Substitutions in a minibinder against a MoaD/ThiS family protein

The binder covers a patch of strands, neighboring loops and the C-terminal tail on its target, a MoaD/ThiS family protein from Anaerolineaceae. It has 72 residues, forming a short strand and three helices. Structures and effects on binding all come from computational prediction, and none is measured.

Target: MNKKPVINVRFFSHLKDKAGVDAISMEIAPNSTIADLKQQIIAAYPALDTHLTNILILINSQIAIDEDVIPDDCTVSFMTPIGGG

Starting binder: QNFELPISAIIDFYIEARKEEGEKMSKKEAIKAFIKNIKERRDYYKKNGKSESSIRFLEELIEALEEELKKQ

Structure prediction before any mutation:
Amino acid sequence: MNKKPVINVRFFSHLKDKAGVDAISMEIAPNSTIADLKQQIIAAYPALDTHLTNILILINSQIAIDEDVIPDDCTVSFMTPIGGG
Amino acid sequence: QNFELPISAIIDFYIEARKEEGEKMSKKEAIKAFIKNIKERRDYYKKNGKSESSIRFLEELIEALEEELKKQ
């Protein structure tokens, strides 16, 4: 398999401000989990370090958790329900 | 507080995600759909032995959304 999946990532609430963008496209390894994606996001956007725990996550429109595997060609949306952190 | 942002912001988040998939929903429709989605995923996660803290978070979210639905 020579081609990595590509996904869209969207940031809501104060995560958008921390990232400096509201949406990005990312190549991910096949069978990446949400947890793996979070590490990849932090590597690219260090300001998000510590801000991706205990947050709301959707894969497309379906609630997700860190252990979920990310399908190809989807949108992963992140929102903190906690305003200060 | 588990949900420092107002529950309305969490509902808007879901509405935006459904809009990205081409679905336009009223607030009441969105709350019902989100509750259904979360319950289905919670049941799946329980069956597959996923993190109890993640499941508890989803159950708290369900309760908050159900309370908001009563106000609609």
């Amino acid at each position: 398999m020579n081609k990595k999946p590509v996904i869209n990532v969207r940031f809501f609430s104060h995560l958008k401000d921390k990232a400096g963008v509201d949406a990005i496209s990312m190549e991910i390894a096949p069978n990446s989990t949400i947890a793996d994606l979070k590490q990849q996001i932090i590597a690219a956007y260090p300001a998000l370090d510590t801000h991706l725990t205990n947050i709301l996550i959707l894969i497309n429109s379906q609630i997700a958790i860190d252990e979920d595997v990310i399908p190809d060609d989807c949108t992963v949306s992140f929102m903190t329900p906690i305003g200060g952190g | 507080q588990n949900f420092e942002l107002p529950i309305s912001a969490i509902i808007d988040f879901y509405i935006e995600a459904r809009k990205e998939e081409g679905e336009k929903m009223s607030k009441k429709e969105a709350i019902k759909a989100f509750i259904k989605n979360i319950k289905e995923r919670r049941d799946y996660y329980k069956k597959n032995g996923k993190s109890e803290s993640s499941i508890r978070f989803l159950e708290e979210l369900i309760e908050a959304l159900e309370e908001e639905l009563k106000k609609q």

Each variant is compared with the parent sequence, the best design up to that point. Substitutions always refer to the binder.

1. A9P alters a helix 1 alanine that grazes target M79, and Y45K replaces a helix 2 tyrosine that contacts target I65 and hydrogen-bonds to D68. The pair is predicted to weaken binding. K45 keeps only I65, and the binder's strand loses its backbone bonds to target P81. Either the missing tyrosine hydroxyl or proline's strain on the helix could be responsible.

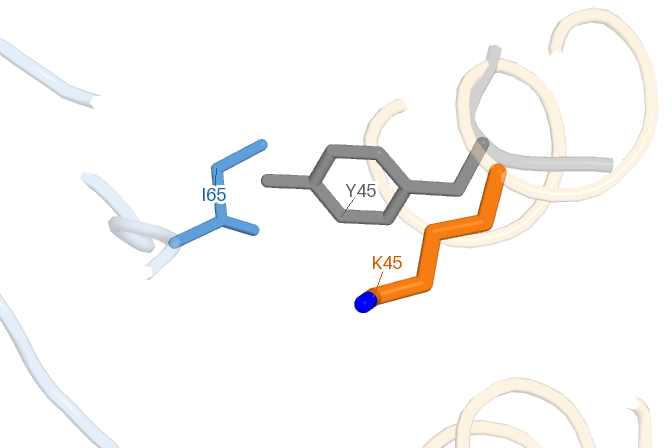
Y45K near target I65, with the old binder overlaid on the new pose, the old side chain gray, the new one orange and target residues blue. Here and below, any dashes link polar atoms that lie close in one sampled model; the description keeps to bonds found in a majority of the models.

2. E4V changes a strand residue that touches target I82 and bonds to the P81 backbone, while I10R changes a helix 1 residue resting on target L56. The variant ranks far lower. V4 only brushes target G83 and G84. R10 of the binder still meets L56, plausibly bringing charge into a nonpolar spot, though neither substitution is isolated.

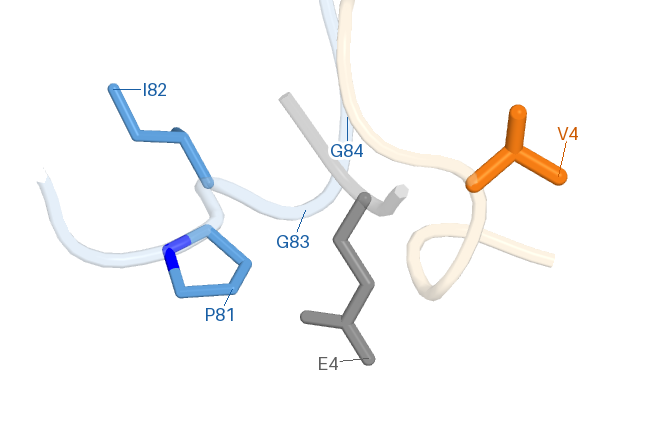
E4V with target P81, I82, G83 and G84.

3. S54D replaces a helix 3 serine in light contact with target I65. It comes out behind in the prediction. The aspartate grazes target N54, and binder E21 loses its hydrogen bonds to target S61. A carboxylate may sit poorly near the isoleucine, but the contacts offer no clear cause.

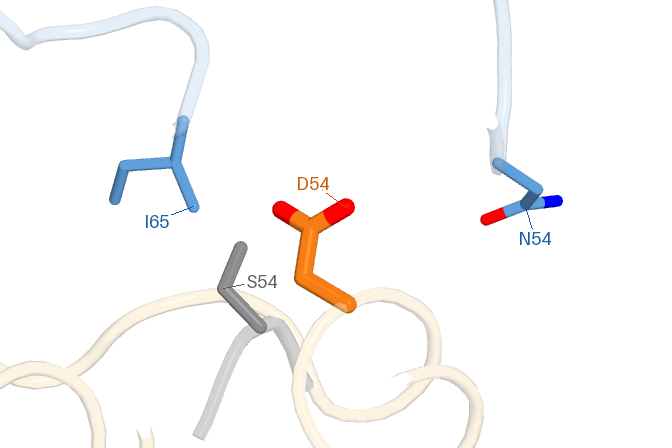
S54D with target N54 and I65.

4. N2Q lengthens an N-terminal residue that skims target P81 and I82. N37E changes a helix 2 residue that touches target Q62 and bonds to the I63 backbone. Together they are predicted to weaken binding greatly. E37 retains those contacts, Q2 has no stable partner, and binder I10 leaves target L56. The size of the drop is unexplained.

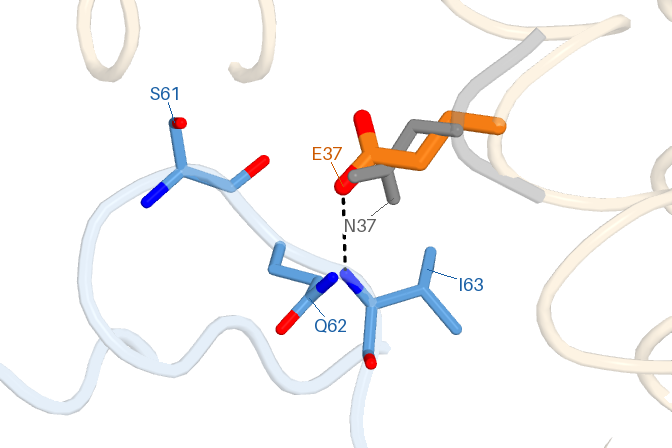
N37E with target S61, Q62 and I63.

5. E20M replaces a helix 1 glutamate that forms a salt bridge with target R10. The variant ranks higher and becomes the parent sequence. Methionine still lies against R10, although the salt bridge and the strand's backbone bonds to target P81 are gone. Nonpolar contact along the arginine may be worth more than an exposed ion pair.

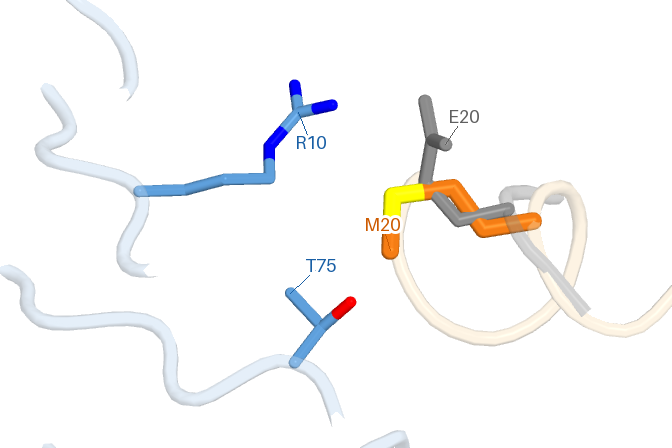
E20M with target R10 and T75.

6. F13D removes the helix 1 ring nestled among target F12, L56, L58, S77, F78 and M79. R41M removes a helix 2 arginine that contacts target Q62 and I63 and pairs with D68. This variant falls far behind in the prediction. The pose shifts, D13 hydrogen-bonds to target S13 and T80, and M41 keeps only I63. The new bonds apparently cannot offset losing both the ring's contacts and the salt bridge.

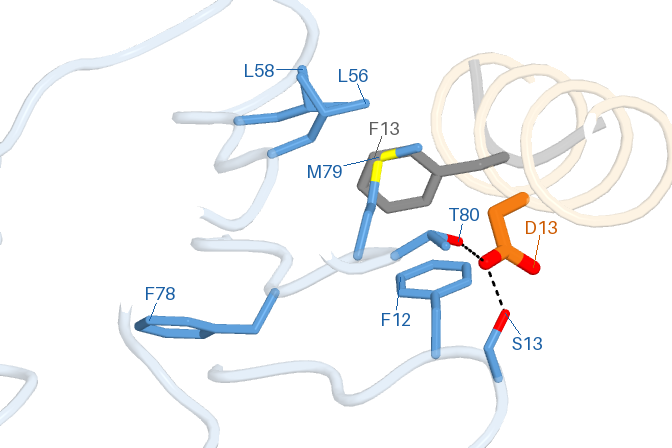
F13D with target F12, S13, L56, L58, F78, M79 and T80.

7. I10V shortens a helix 1 residue that, in this parent, contacts target M79. Predicted binding is about the same, and the parent stays. Valine meets target L56 instead, suggesting that either branched nonpolar side chain finds a suitable neighbor.

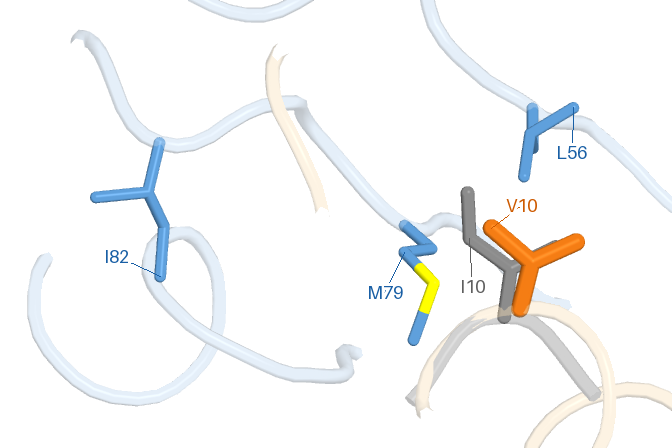
I10V with target L56, M79 and I82.

8. I38V trims a helix 2 residue lying against target I63. The substitution is predicted to weaken binding. Valine still reaches I63, but binder F34 loses target L58. The extra carbon of isoleucine probably keeps this hydrophobic cluster snug.

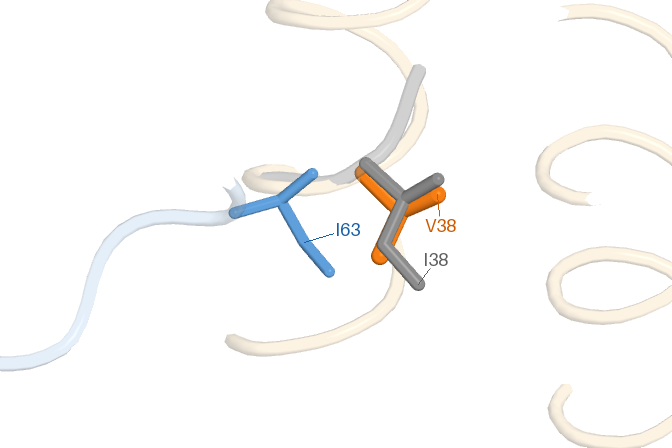
I38V with target I63.

9. F13H changes the helix 1 ring in the target's hydrophobic patch, and K50N changes a loop lysine touching target I65. The combination ranks far lower. N50 keeps I65, whereas H13 holds only target F12 and M79. The smaller, more polar ring is the likelier cause, since it no longer reaches the target's leucines.

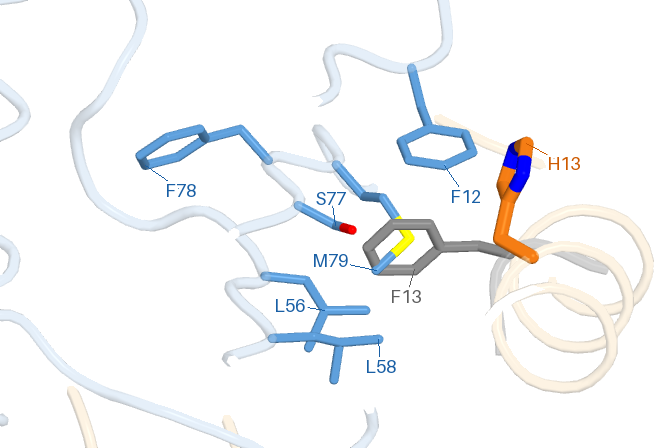
F13H with target F12, L56, L58, S77, F78 and M79.

10. F13Y adds a hydroxyl to the same ring, and S51Q enlarges a loop serine that brushes target E67. Binding is predicted to weaken sharply. Y13 gains a hydrogen bond to target S77 but loses L56 and F78, while Q51 still just grazes E67. The hydroxyl may pull the ring from its seat, although it is not tested alone.

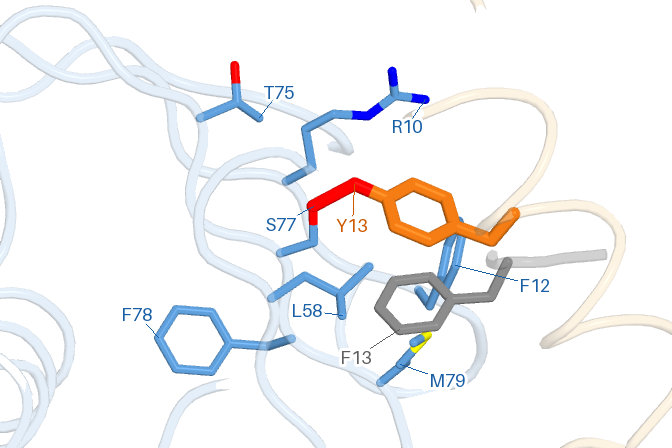
F13Y with target F12, L58, S77, F78 and M79.

11. I10V, at the helix 1 contact with target M79, is now paired with K50A, at the loop contact with target I65. The variant comes out level with the parent, which is retained. V10 again meets target L56, and A50 only skims I65 and E67. Since I10V alone is neutral, the lysine seems to contribute little.

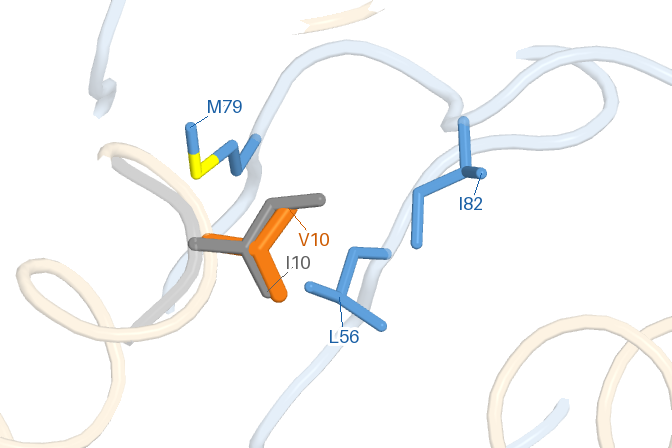
I10V with target L56, M79 and I82.

12. S51D changes the loop serine beside target E67, and L58N replaces a helix 3 leucine that rests on target I63. The prediction puts this variant far behind. Neither new residue holds a lasting contact with the target. Losing nonpolar cover over I63 may be costly, as may placing an acid near E67.

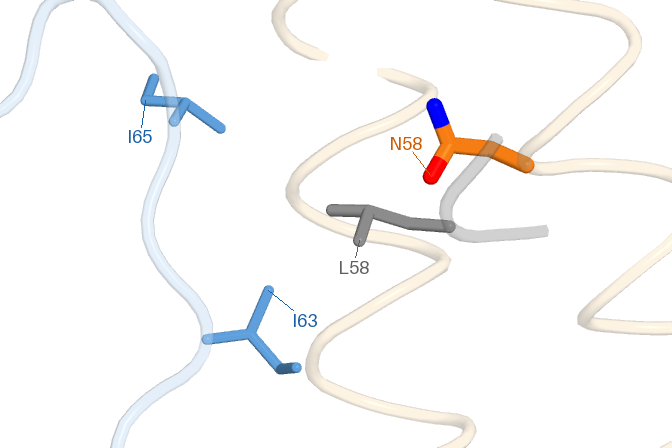
L58N with target I63 and I65.

13. E4N alters a strand residue now grazing target G83 and G85. R41K swaps the helix 2 arginine that meets target Q62, I63 and D68. The pair ranks lower. N4 makes only light contacts, and K41 keeps I63 but loses Q62 and the salt bridge. Positive charge alone may not replace arginine's reach and broad bonding group.

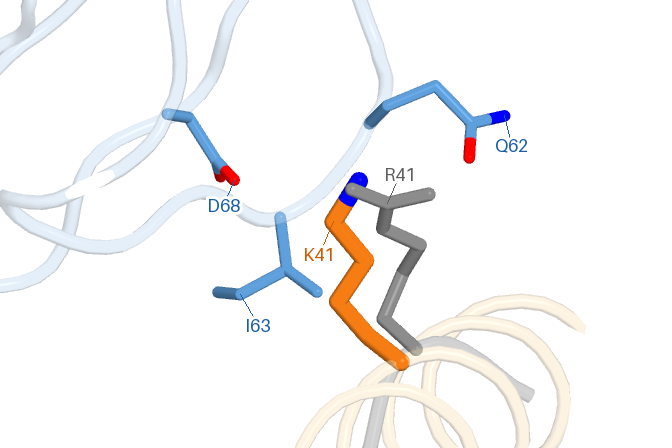
R41K with target Q62, I63 and D68.

14. F34H and R41H both change helix 2, where F34 covers target L56, L58 and I63, and R41 pairs with target D68. The variant ranks far lower. Its placement on the target is too uncertain to read contacts from. Histidine is presumably a poor stand-in for the nonpolar ring, the long cation, or both.

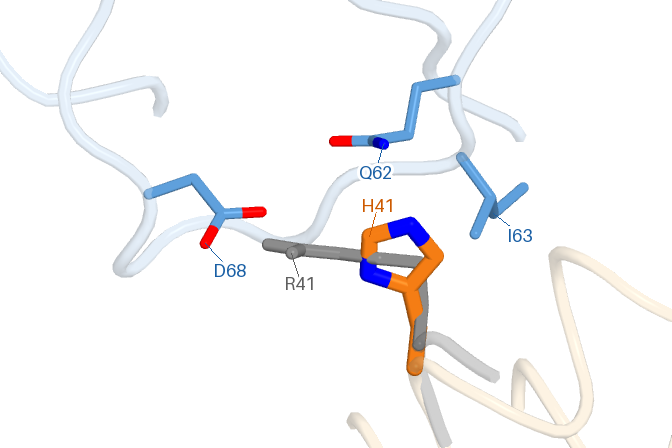
R41H with target Q62, I63 and D68, the variant overlaid on the earlier design's pose.

15. N2F replaces an N-terminal residue with no stable partner, and A17V enlarges a helix 1 alanine touching target S61. The pair is predicted to strengthen binding, and both enter the parent sequence. V17 adds contacts with target F12 and L58, and binder M20 now reaches F12 too, while F2 only brushes target I82. Better filling of the hydrophobic patch is a plausible reason, though the credit cannot be divided.

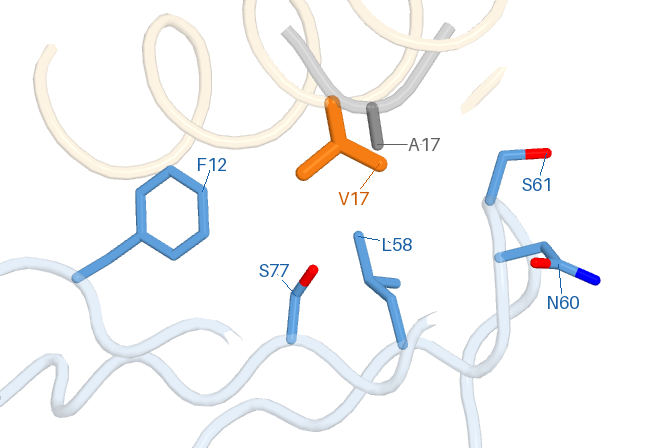
A17V with target F12, L58, N60, S61 and S77.

16. E40S changes a helix 2 residue with no regular target contact. The ranking hardly moves, and the parent is kept. Serine makes no lasting contact either, as expected for a position outside the interface.

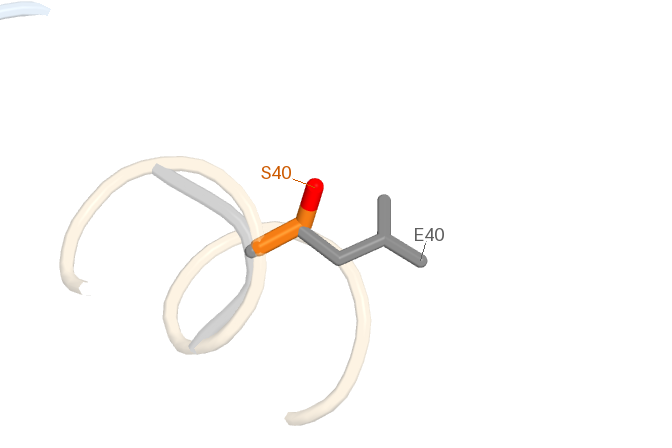
E40S, with no target residue close enough to be drawn.

17. S51P replaces the loop serine, whose backbone now hydrogen-bonds to target E67. Predicted binding is essentially unchanged, so the parent stands. Proline cannot donate that bond but leans against E67, taking over a contact that binder K50 loses. The exchange appears roughly even.

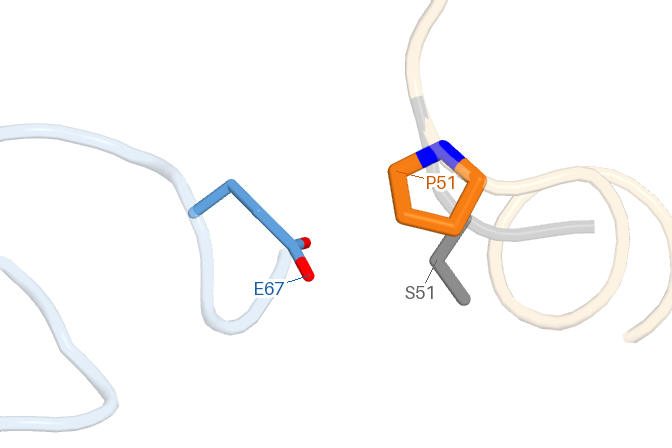
S51P with target E67.

18. P6N changes a loop proline with no stable partner, and R18N shortens a helix 1 arginine that skims target S61. The variant comes out ahead in the prediction, and both substitutions are kept. N6 forms a backbone hydrogen bond with target P81, and N18 bonds to target S61, while binder E21 loses its bond to the S61 backbone. Replacing proline frees a backbone NH, which may help, but either substitution could account for the gain.

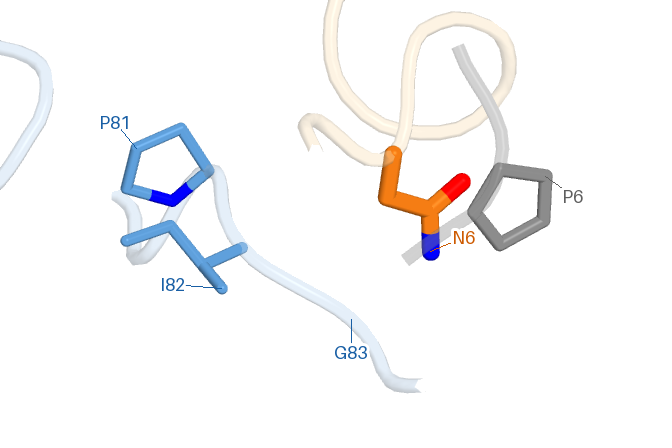
P6N with target P81, I82 and G83.

The best design overall carries N2F, P6N, A17V, R18N and E20M. It ranks far higher than the starting binder, and its interface is predicted with confidence.

Final binder: QFFELNISAIIDFYIEVNKMEGEKMSKKEAIKAFIKNIKERRDYYKKNGKSESSIRFLEELIEALEEELKKQ

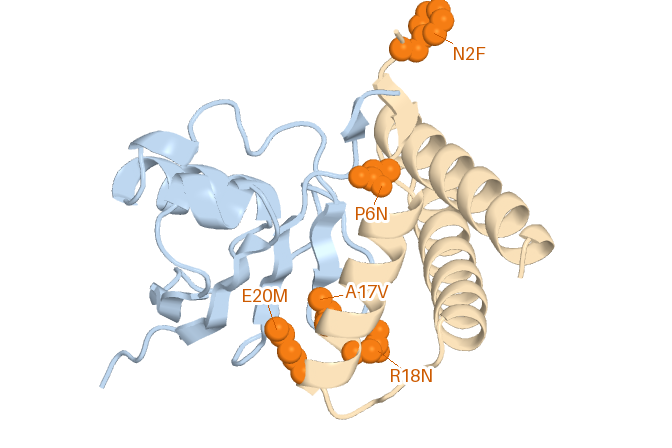
The final complex, with the target pale blue, the binder pale orange and side chains that differ from the start as orange spheres.

The predictions favor a binder that covers the target's hydrophobic patch (F12, L56, L58, I63 and M79) with closely fitting nonpolar side chains. On the binder, that means phenylalanine at 13 and 34, isoleucine at 38, leucine at 58, isoleucine or valine at 10, and probably valine at 17. Methionine at 20 is preferred to glutamate beside target R10.

Around the rim, the favored design uses binder R41 and Y45 to engage target D68, N18 and N37 to hydrogen-bond with the target's S61 to I63 loop, and backbone at 4 and 6 to pair with the target's tail. Binder positions 40, 50 and 51 tolerate serine, alanine and proline, respectively.

The predictions argue against shortening binder I38 or putting aspartate at 54. They also disfavor polar or charged groups at binder positions 10, 13, 34 and 58, and replacing R41, though that evidence comes entirely from paired substitutions.